# Mutations at the interface between a minibinder and an archaeal NUDIX hydrolase

A histidine lies among leucine and valine side chains on a sheet of the NUDIX hydrolase from Candidatus Aenigmatarchaeota archaeon, the target of this 63-residue minibinder. All structures and binding outcomes described here were computed, and none was measured in an assay.

Target sequence, possibly one domain of the protein: MLKRFELHSTVAIVAKHKGKYLLVKRANKPFKGYWAVPGGHIDPGESAYEAAVREAKEEVGNGLQLEKRPAFSFVHDVYIAHRHHCLVFMAKVKDRGKIRAGSDAARLGFFTINQMRRMNLTDYTLLIINKLLENKL

Starting binder: DLDYYIENFQSQGYSRKQAVVLAKEIEKVLKEKGLKEPADLTAKDFKKVFEGAEEAWKYKEKQ

Predicted complex (target, then binder):
Amino acid sequence: MLKRFELHSTVAIVAKHKGKYLLVKRANKPFKGYWAVPGGHIDPGESAYEAAVREAKEEVGNGLQLEKRPAFSFVHDVYIAHRHHCLVFMAKVKDRGKIRAGSDAARLGFFTINQMRRMNLTDYTLLIINKLLENKL
Amino acid sequence: DLDYYIENFQSQGYSRKQAVVLAKEIEKVLKEKGLKEPADLTAKDFKKVFEGAEEAWKYKEKQ
């Protein structure tokens, strides 16, 4: 009855460094082997910013400096009963040497737009990248 | 900043009227909690924002 009111909030991190975007390769299903921007669900009790900082640290280490204000957000349908509200945070590479794949990612890398066109990206990562290009971010 | 929020929601496909309602709900929840930025809101706060906006949209449809 009220399932269409269920909203799950998530965060995504976009780090651009020397014309390339930081992506992690998913180690597990769903979408094993797909590349994605770092991110995940906002845990109970944490702010969106705290979740973005936590997810960045967990997935790619301590080499990023996140901007506090999200660049944008979006909502998309997941299954028939849930919606995801995703806040997108831009980040600067503060220390490239501290950027390392976390235990749940198979690997990470920095990729140009042309390289990404030849990669299997998650649907939400493709949406984020396309939005950034539209807005010249 | 109300205009910033409105533009963000319009870019997601909301009408301007809908985006204004969402932006005002964000400001309302921020004020209630004494917070200044949407990045400081929790998942529960965002749920309240969207639920409040949907209630307001439904009221206007019935007028």
């Amino acid at each position: 009855m009220l399932k269409r009111f269920e909203l799950h909030s998530t965060v995504a991190i976009v780090a651009k460094h020397k014309g390339k975007y930081l992506l992690v390769k998913r180690a597990n299903k769903p979408f094993k082997g797909y590349w994605a921007v770092p991110g995940g669900h906002i845990d109970p009790g944490e702010s969106a910013y705290e979740a973005a900082v936590r997810e960045a640290k967990e997935e790619v280490g301590n080499g990023l400096q996140l901007e506090k204000r999200p660049a944008f957000s979006f909502v998309h349908d997941v299954y028939i009963a849930h919606r995801h509200h995703c806040l997108v945070f831009m980040a600067k590479v503060k220390d490239r040497g501290k950027i390392r794949a976390g235990s749940d990612a198979a690997r990470l890398g920095f990729f140009t737009i042309n390289q990404m066109r030849r990669m299997n990206l998650t649907d939400y990562t493709l949406l984020i990248i396309n939005k950034l290009l539209e807005n010249k971010l | 900043d109300l205009d910033y929020y409105i533009e963000n929601f319009q870019s997601q496909g909301y009408s301007r009227k809908q985006a204004v309602v969402l932006a005002k709900e964000i400001e309302k929840v921020l004020k209630e909690k004494g917070l200044k930025e949407p990045a400081d809101l929790t998942a529960k706060d965002f749920k309240k924002v969207f639920e409040g906006a949907e209630e307001a949209w439904k009221y206007k449809e019935k007028q």

That histidine, target H85, lay against F46 and F50 of binder helix 3. The preceding binder loop made backbone hydrogen bonds to target A48 and Y49, while helix 1 met the target strand around S73. Each round mutated the running best and was compared with it.

## Round 1: N8R, D40E, F50H

N8R, D40E and F50H together came out far behind in the prediction. Binder N8 had hydrogen-bonded to target S73, D40 had paired with target K68, and F50 had covered target L7, V75 and H85. The variant could not be placed reliably. A polar imidazole may suit that largely nonpolar patch poorly, but its effect was not isolated.

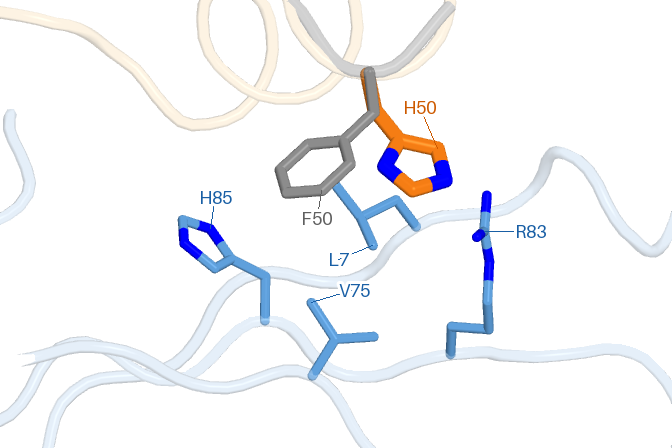
F50H, overlaid on the earlier pose, with the old side chain gray, the new one orange and target L7, V75, R83 and H85 blue. Dashes in these pictures mark polar contacts in a single prediction; the text counts only contacts that most of the models share.

## Round 2: L41Y, E54Q

Computed binding went down sharply with L41Y and E54Q, and no dependable pose emerged. Binder L41 had bonded through its backbone to target A48, and E54 in helix 3 had formed a salt bridge with target R83. Glutamine removed that charge, and the bulkier tyrosine may have distorted the loop.

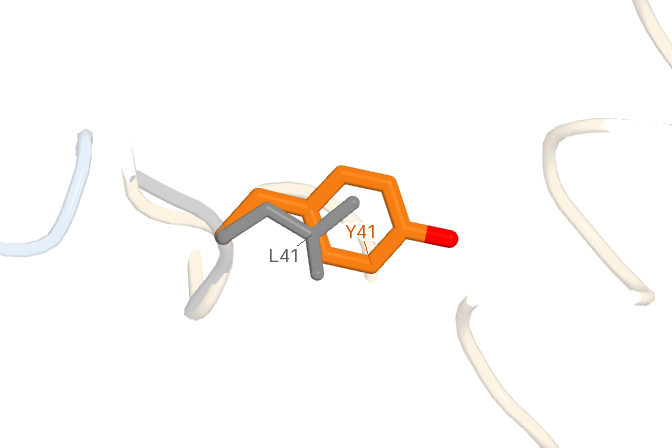
L41Y, with no target residue near enough to be drawn.

## Round 3: E37M, A43V, E54D

The modelled interface deteriorated with E37M, A43V and E54D. In the binder loop, methionine replaced a salt bridge to target R69 with packing against K68 and R69. In helix 3, V43 still touched target I42, while D54 kept the bridge to target R83 and reached F5. Lost charge pairing or valine's poorer fit to a helix could be responsible. The starting design remained the running best.

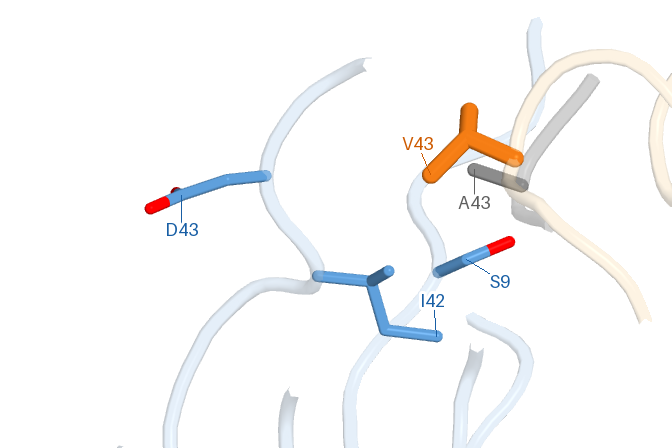
A43V beside target S9, I42 and D43.

## Round 4: Q12S, K58E

Q12S with K58E was predicted to improve binding and became the running best. In helix 1, Q12 had hydrogen-bonded to target S73 and leaned on F74. The shorter serine instead touched target V75 and bonded to its backbone. Binder Y14 also reached V75, although N8 lost a bond to S73.

In helix 3, K58E removed a positive charge near target R4 without yet forming a stable contact. Both a closer fit to the strand and relief of repulsion are plausible explanations.

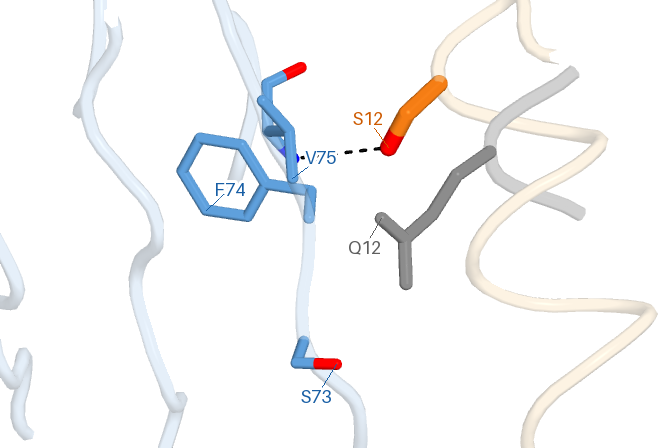
Q12S beside target S73, F74 and V75.

## Round 5: S12M, E37T, A39G

The variant carrying S12M, E37T and A39G fell behind in the prediction. Binder M12 lay against target S73 and F74, giving up the hydrogen bond to V75, and Y14 lost V75 too. Binder N8 regained bonds to S73, suggesting that a long side chain at position 12 restored the earlier arrangement. In the loop, T37 touched target R69 without a salt bridge, and G39 kept its backbone bonds but lost target P70 and F89.

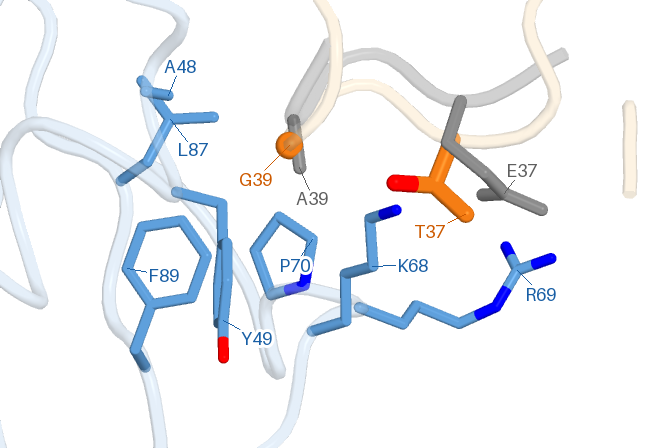
A39G and E37T with target A48, Y49, K68, R69, P70, L87 and F89.

## Round 6: E37R, F50Y

E37R and F50Y were predicted to impair binding severely, leaving the binder's position uncertain. Arginine put a positive charge where glutamate had paired with target R69. Tyrosine added a hydroxyl that may be costly to bury against target L7 and V75. Either could explain the loss.

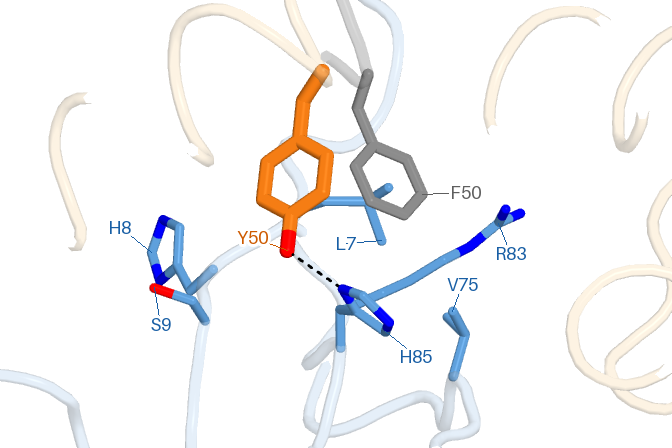
F50Y with target L7, H8, S9, V75, R83 and H85.

## Round 7: F9L, E37D, A39V

With F9L, E37D and A39V, the modelled interface deteriorated markedly. In helix 1, L9 only grazed target V75, on which F9 had rested, and the shorter D37 lost the bridge to target R69. Binder V39 touched target R69 and P70 but lost the backbone bonds to A48 and Y49, suggesting that a branched side chain kept the loop from seating.

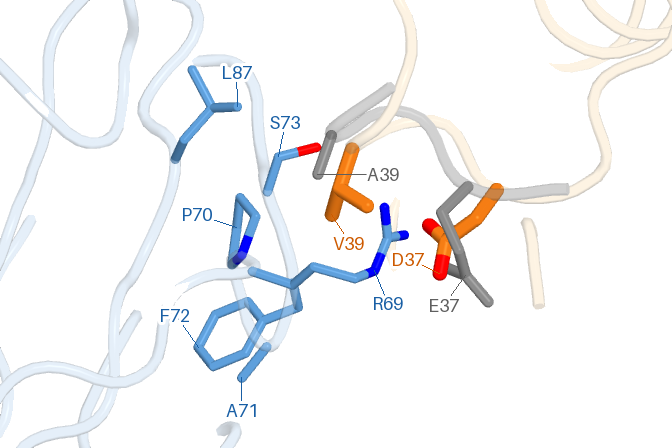
A39V and E37D, with the old binder overlaid on the new pose, near target R69, P70, A71, F72, S73 and L87.

## Round 8: E54D

E54D alone left computed binding about level and was not retained. Aspartate preserved the salt bridge to target R83, so the length of this acidic side chain seemed to matter little. This points to E37M or A43V as the likelier source of the decline in round 3.

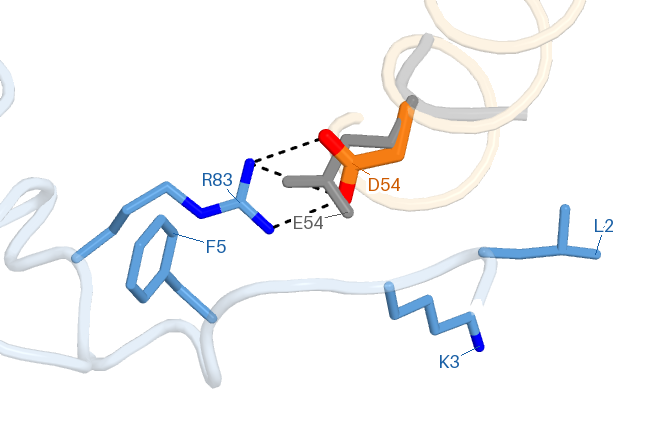
E54D near target L2, K3, F5 and R83.

## Round 9: F46H

The single mutation F46H sent computed binding steeply down. Histidine still contacted target H85 and L87, as phenylalanine had, while helix 1 contacts shifted and binder S12 packed against target F74 in place of V75. The likely cost was burying a polar ring on a hydrophobic surface, even though its neighbors stayed the same.

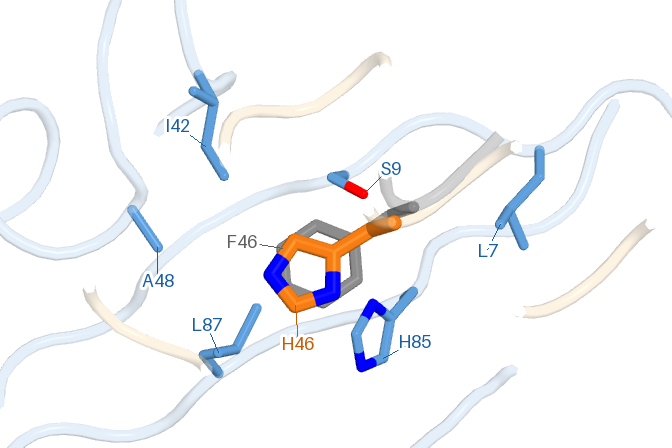
F46H among target L7, S9, I42, A48, H85 and L87.

## Round 10: Y4E, F50L

Y4E with F50L finished far behind in the prediction and gave no trustworthy pose. In helix 1, Y4 had hydrogen-bonded to the backbone of target P70, A71 and F72, and glutamate offered neither its ring nor its hydroxyl. Leucine kept binder position 50 hydrophobic but may have covered target L7, V75 and H85 less well than a flat ring.

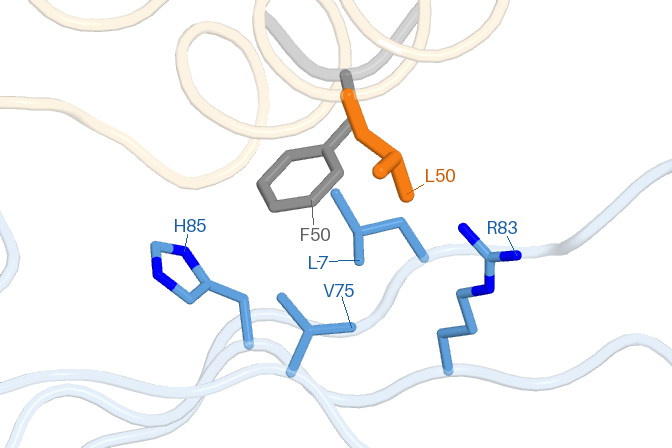
F50L facing target L7, V75, R83 and H85.

## Round 11: Y14K, F46Y, F50N

Y14K, F46Y and F50N were predicted to impair binding greatly, and the complex could not be modelled with confidence. Binder loop residue Y14 had touched target V75 and hydrogen-bonded to R83, which lysine might repel. The other mutations made both side chains over target H85 more polar, probably weakening the hydrophobic center. The round 4 design remained the running best.

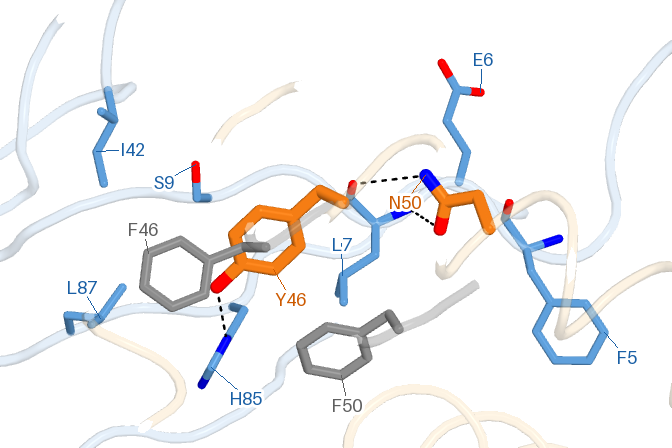
F46Y and F50N with target F5, E6, L7, S9, I42, H85 and L87.

## Round 12: Y4F, Q18R, K62A

The modelled interface improved with Y4F, Q18R and K62A, and all were carried forward. Binder F4 gave up tyrosine's bonds to the target backbone and rested against A71, so the hydroxyl appeared dispensable. Positions 18 in helix 2 and 62 in helix 3 had no lasting target contact before or after, but may have acted through charge or helix stability. The contacts alone did not explain the gain.

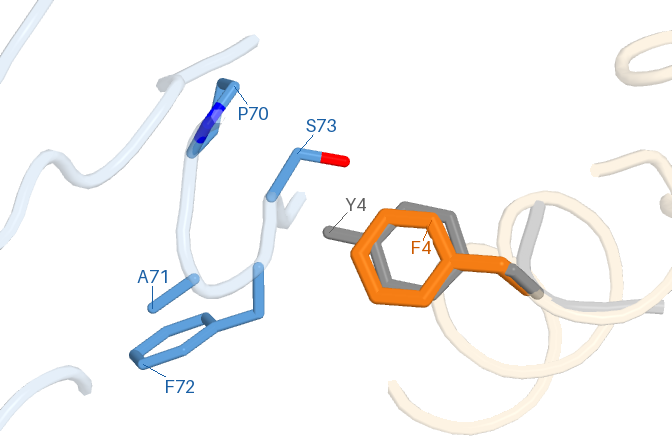
Y4F beside target P70, A71, F72 and S73.

## Round 13: A39G, E55D

A39G and E55D made little difference to predicted binding and were not kept. Glycine preserved the loop's bonds to target A48 and Y49 but lost alanine's contact with P70 and F89. In helix 3, D55 gained a salt bridge to target R4, which may have offset that loss.

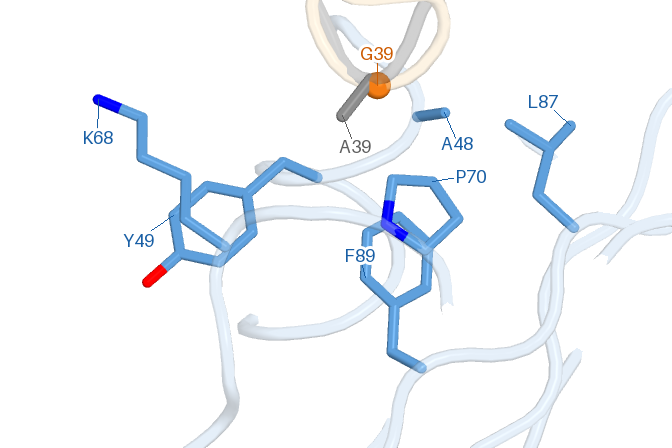
A39G among target A48, Y49, K68, P70, L87 and F89.

## Round 14: E37S, A39G

E37S with A39G came out roughly even in the prediction, leaving the running best unchanged. Binder S37 lay against target R69, which E37 by now only brushed. G39 again lost target P70 and F89, and binder D40 lost its bridge to target K68. The tie could reflect neutral mutations or opposing effects.

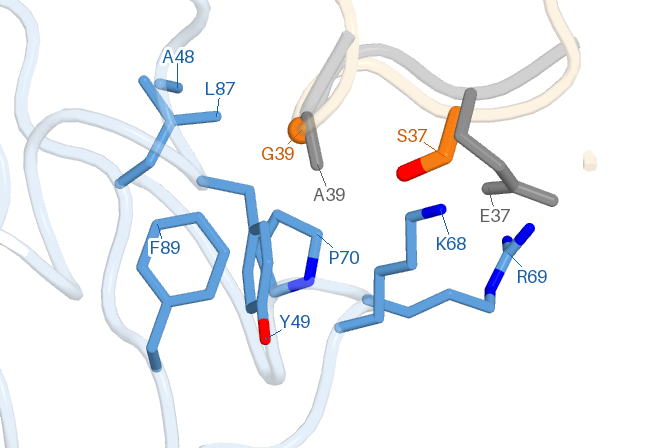
A39G and E37S with target A48, Y49, K68, R69, P70, L87 and F89.

## Round 15: S12N, E58P

Computed binding dropped heavily with S12N and E58P. Binder N12 touched target F74 instead of bonding to V75, while F4 and F9 lost target A71 and V75, respectively. As with methionine, a larger residue at position 12 seemed to displace helix 1. Proline removed the salt bridge that E58 made with target R4 in the running best, and may also have disrupted helix 3.

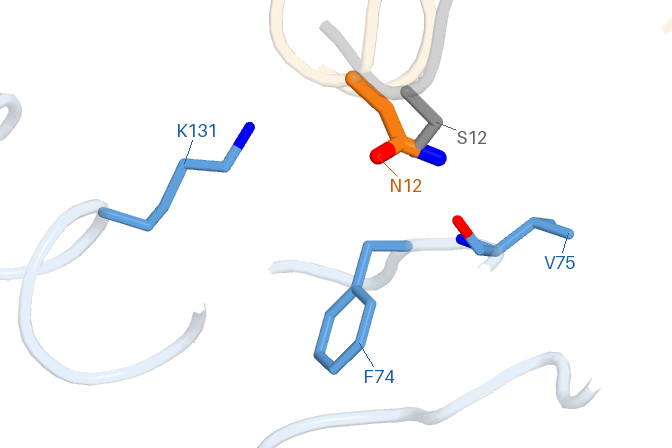
S12N near target F74, V75 and K131.

## Round 16: E37S

E37S alone came out ahead in the prediction and was retained. Glutamate had made only marginal contact with target R69, and serine merely skimmed P70, so direct contacts did not explain the gain. A small polar residue may suit the loop better. Comparison with round 14 suggests that A39G had cancelled the benefit there.

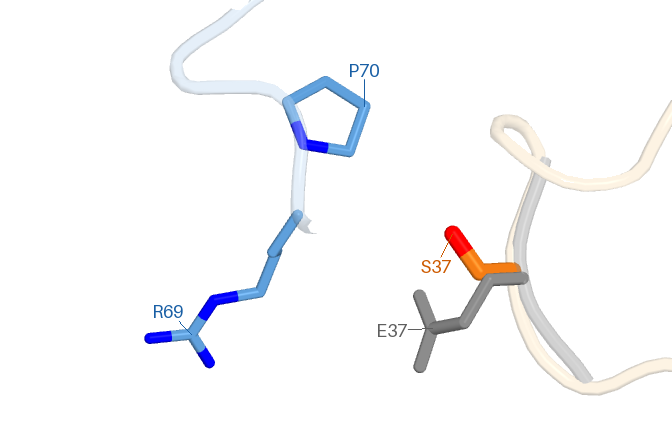
E37S beside target R69 and P70.

## The design carrying Y4F, Q12S, Q18R, E37S, K58E and K62A

The round 16 design was the best overall and came out far ahead of the start in the prediction, with a confidently modelled interface.

Final binder: DLDFYIENFQSSGYSRKRAVVLAKEIEKVLKEKGLKSPADLTAKDFKKVFEGAEEAWEYKEAQ

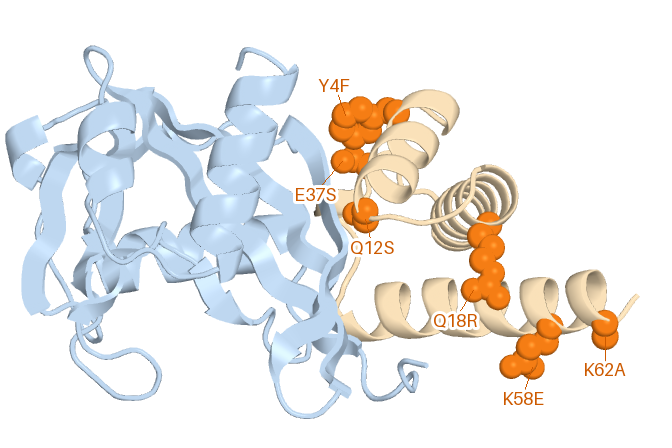
The final complex, with the target pale blue, the binder pale orange and side chains that differ from the start as orange spheres.

## What the predictions favored

At the center, the predictions favored phenylalanine at binder positions 46 and 50, covering target L7, I42, V75, H85 and L87. Every variant replacing either fell far behind, although only F46H was tested alone. Along helix 1, they favored F4 against target A71 and F72, and a small serine at position 12 bonding to the backbone of target V75, flanked by binder F9 and Y14.

In the loop, the favored design held target A48 and Y49 through the backbone of binder A39 and L41, with alanine's methyl against target P70 and F89. It also had serine at position 37 and paired D40 with target K68. Acidic residues late in helix 3 appeared to suit target R4 and R83, with binder E54 finally bridging to R4.

The predictions argued most directly against a polar ring at position 46. Combined mutations also cautioned against replacing F50, enlarging positions 12 or 39, placing glutamate at position 4 or proline in helix 3, and bringing positive charge near target R4, R69 or R83.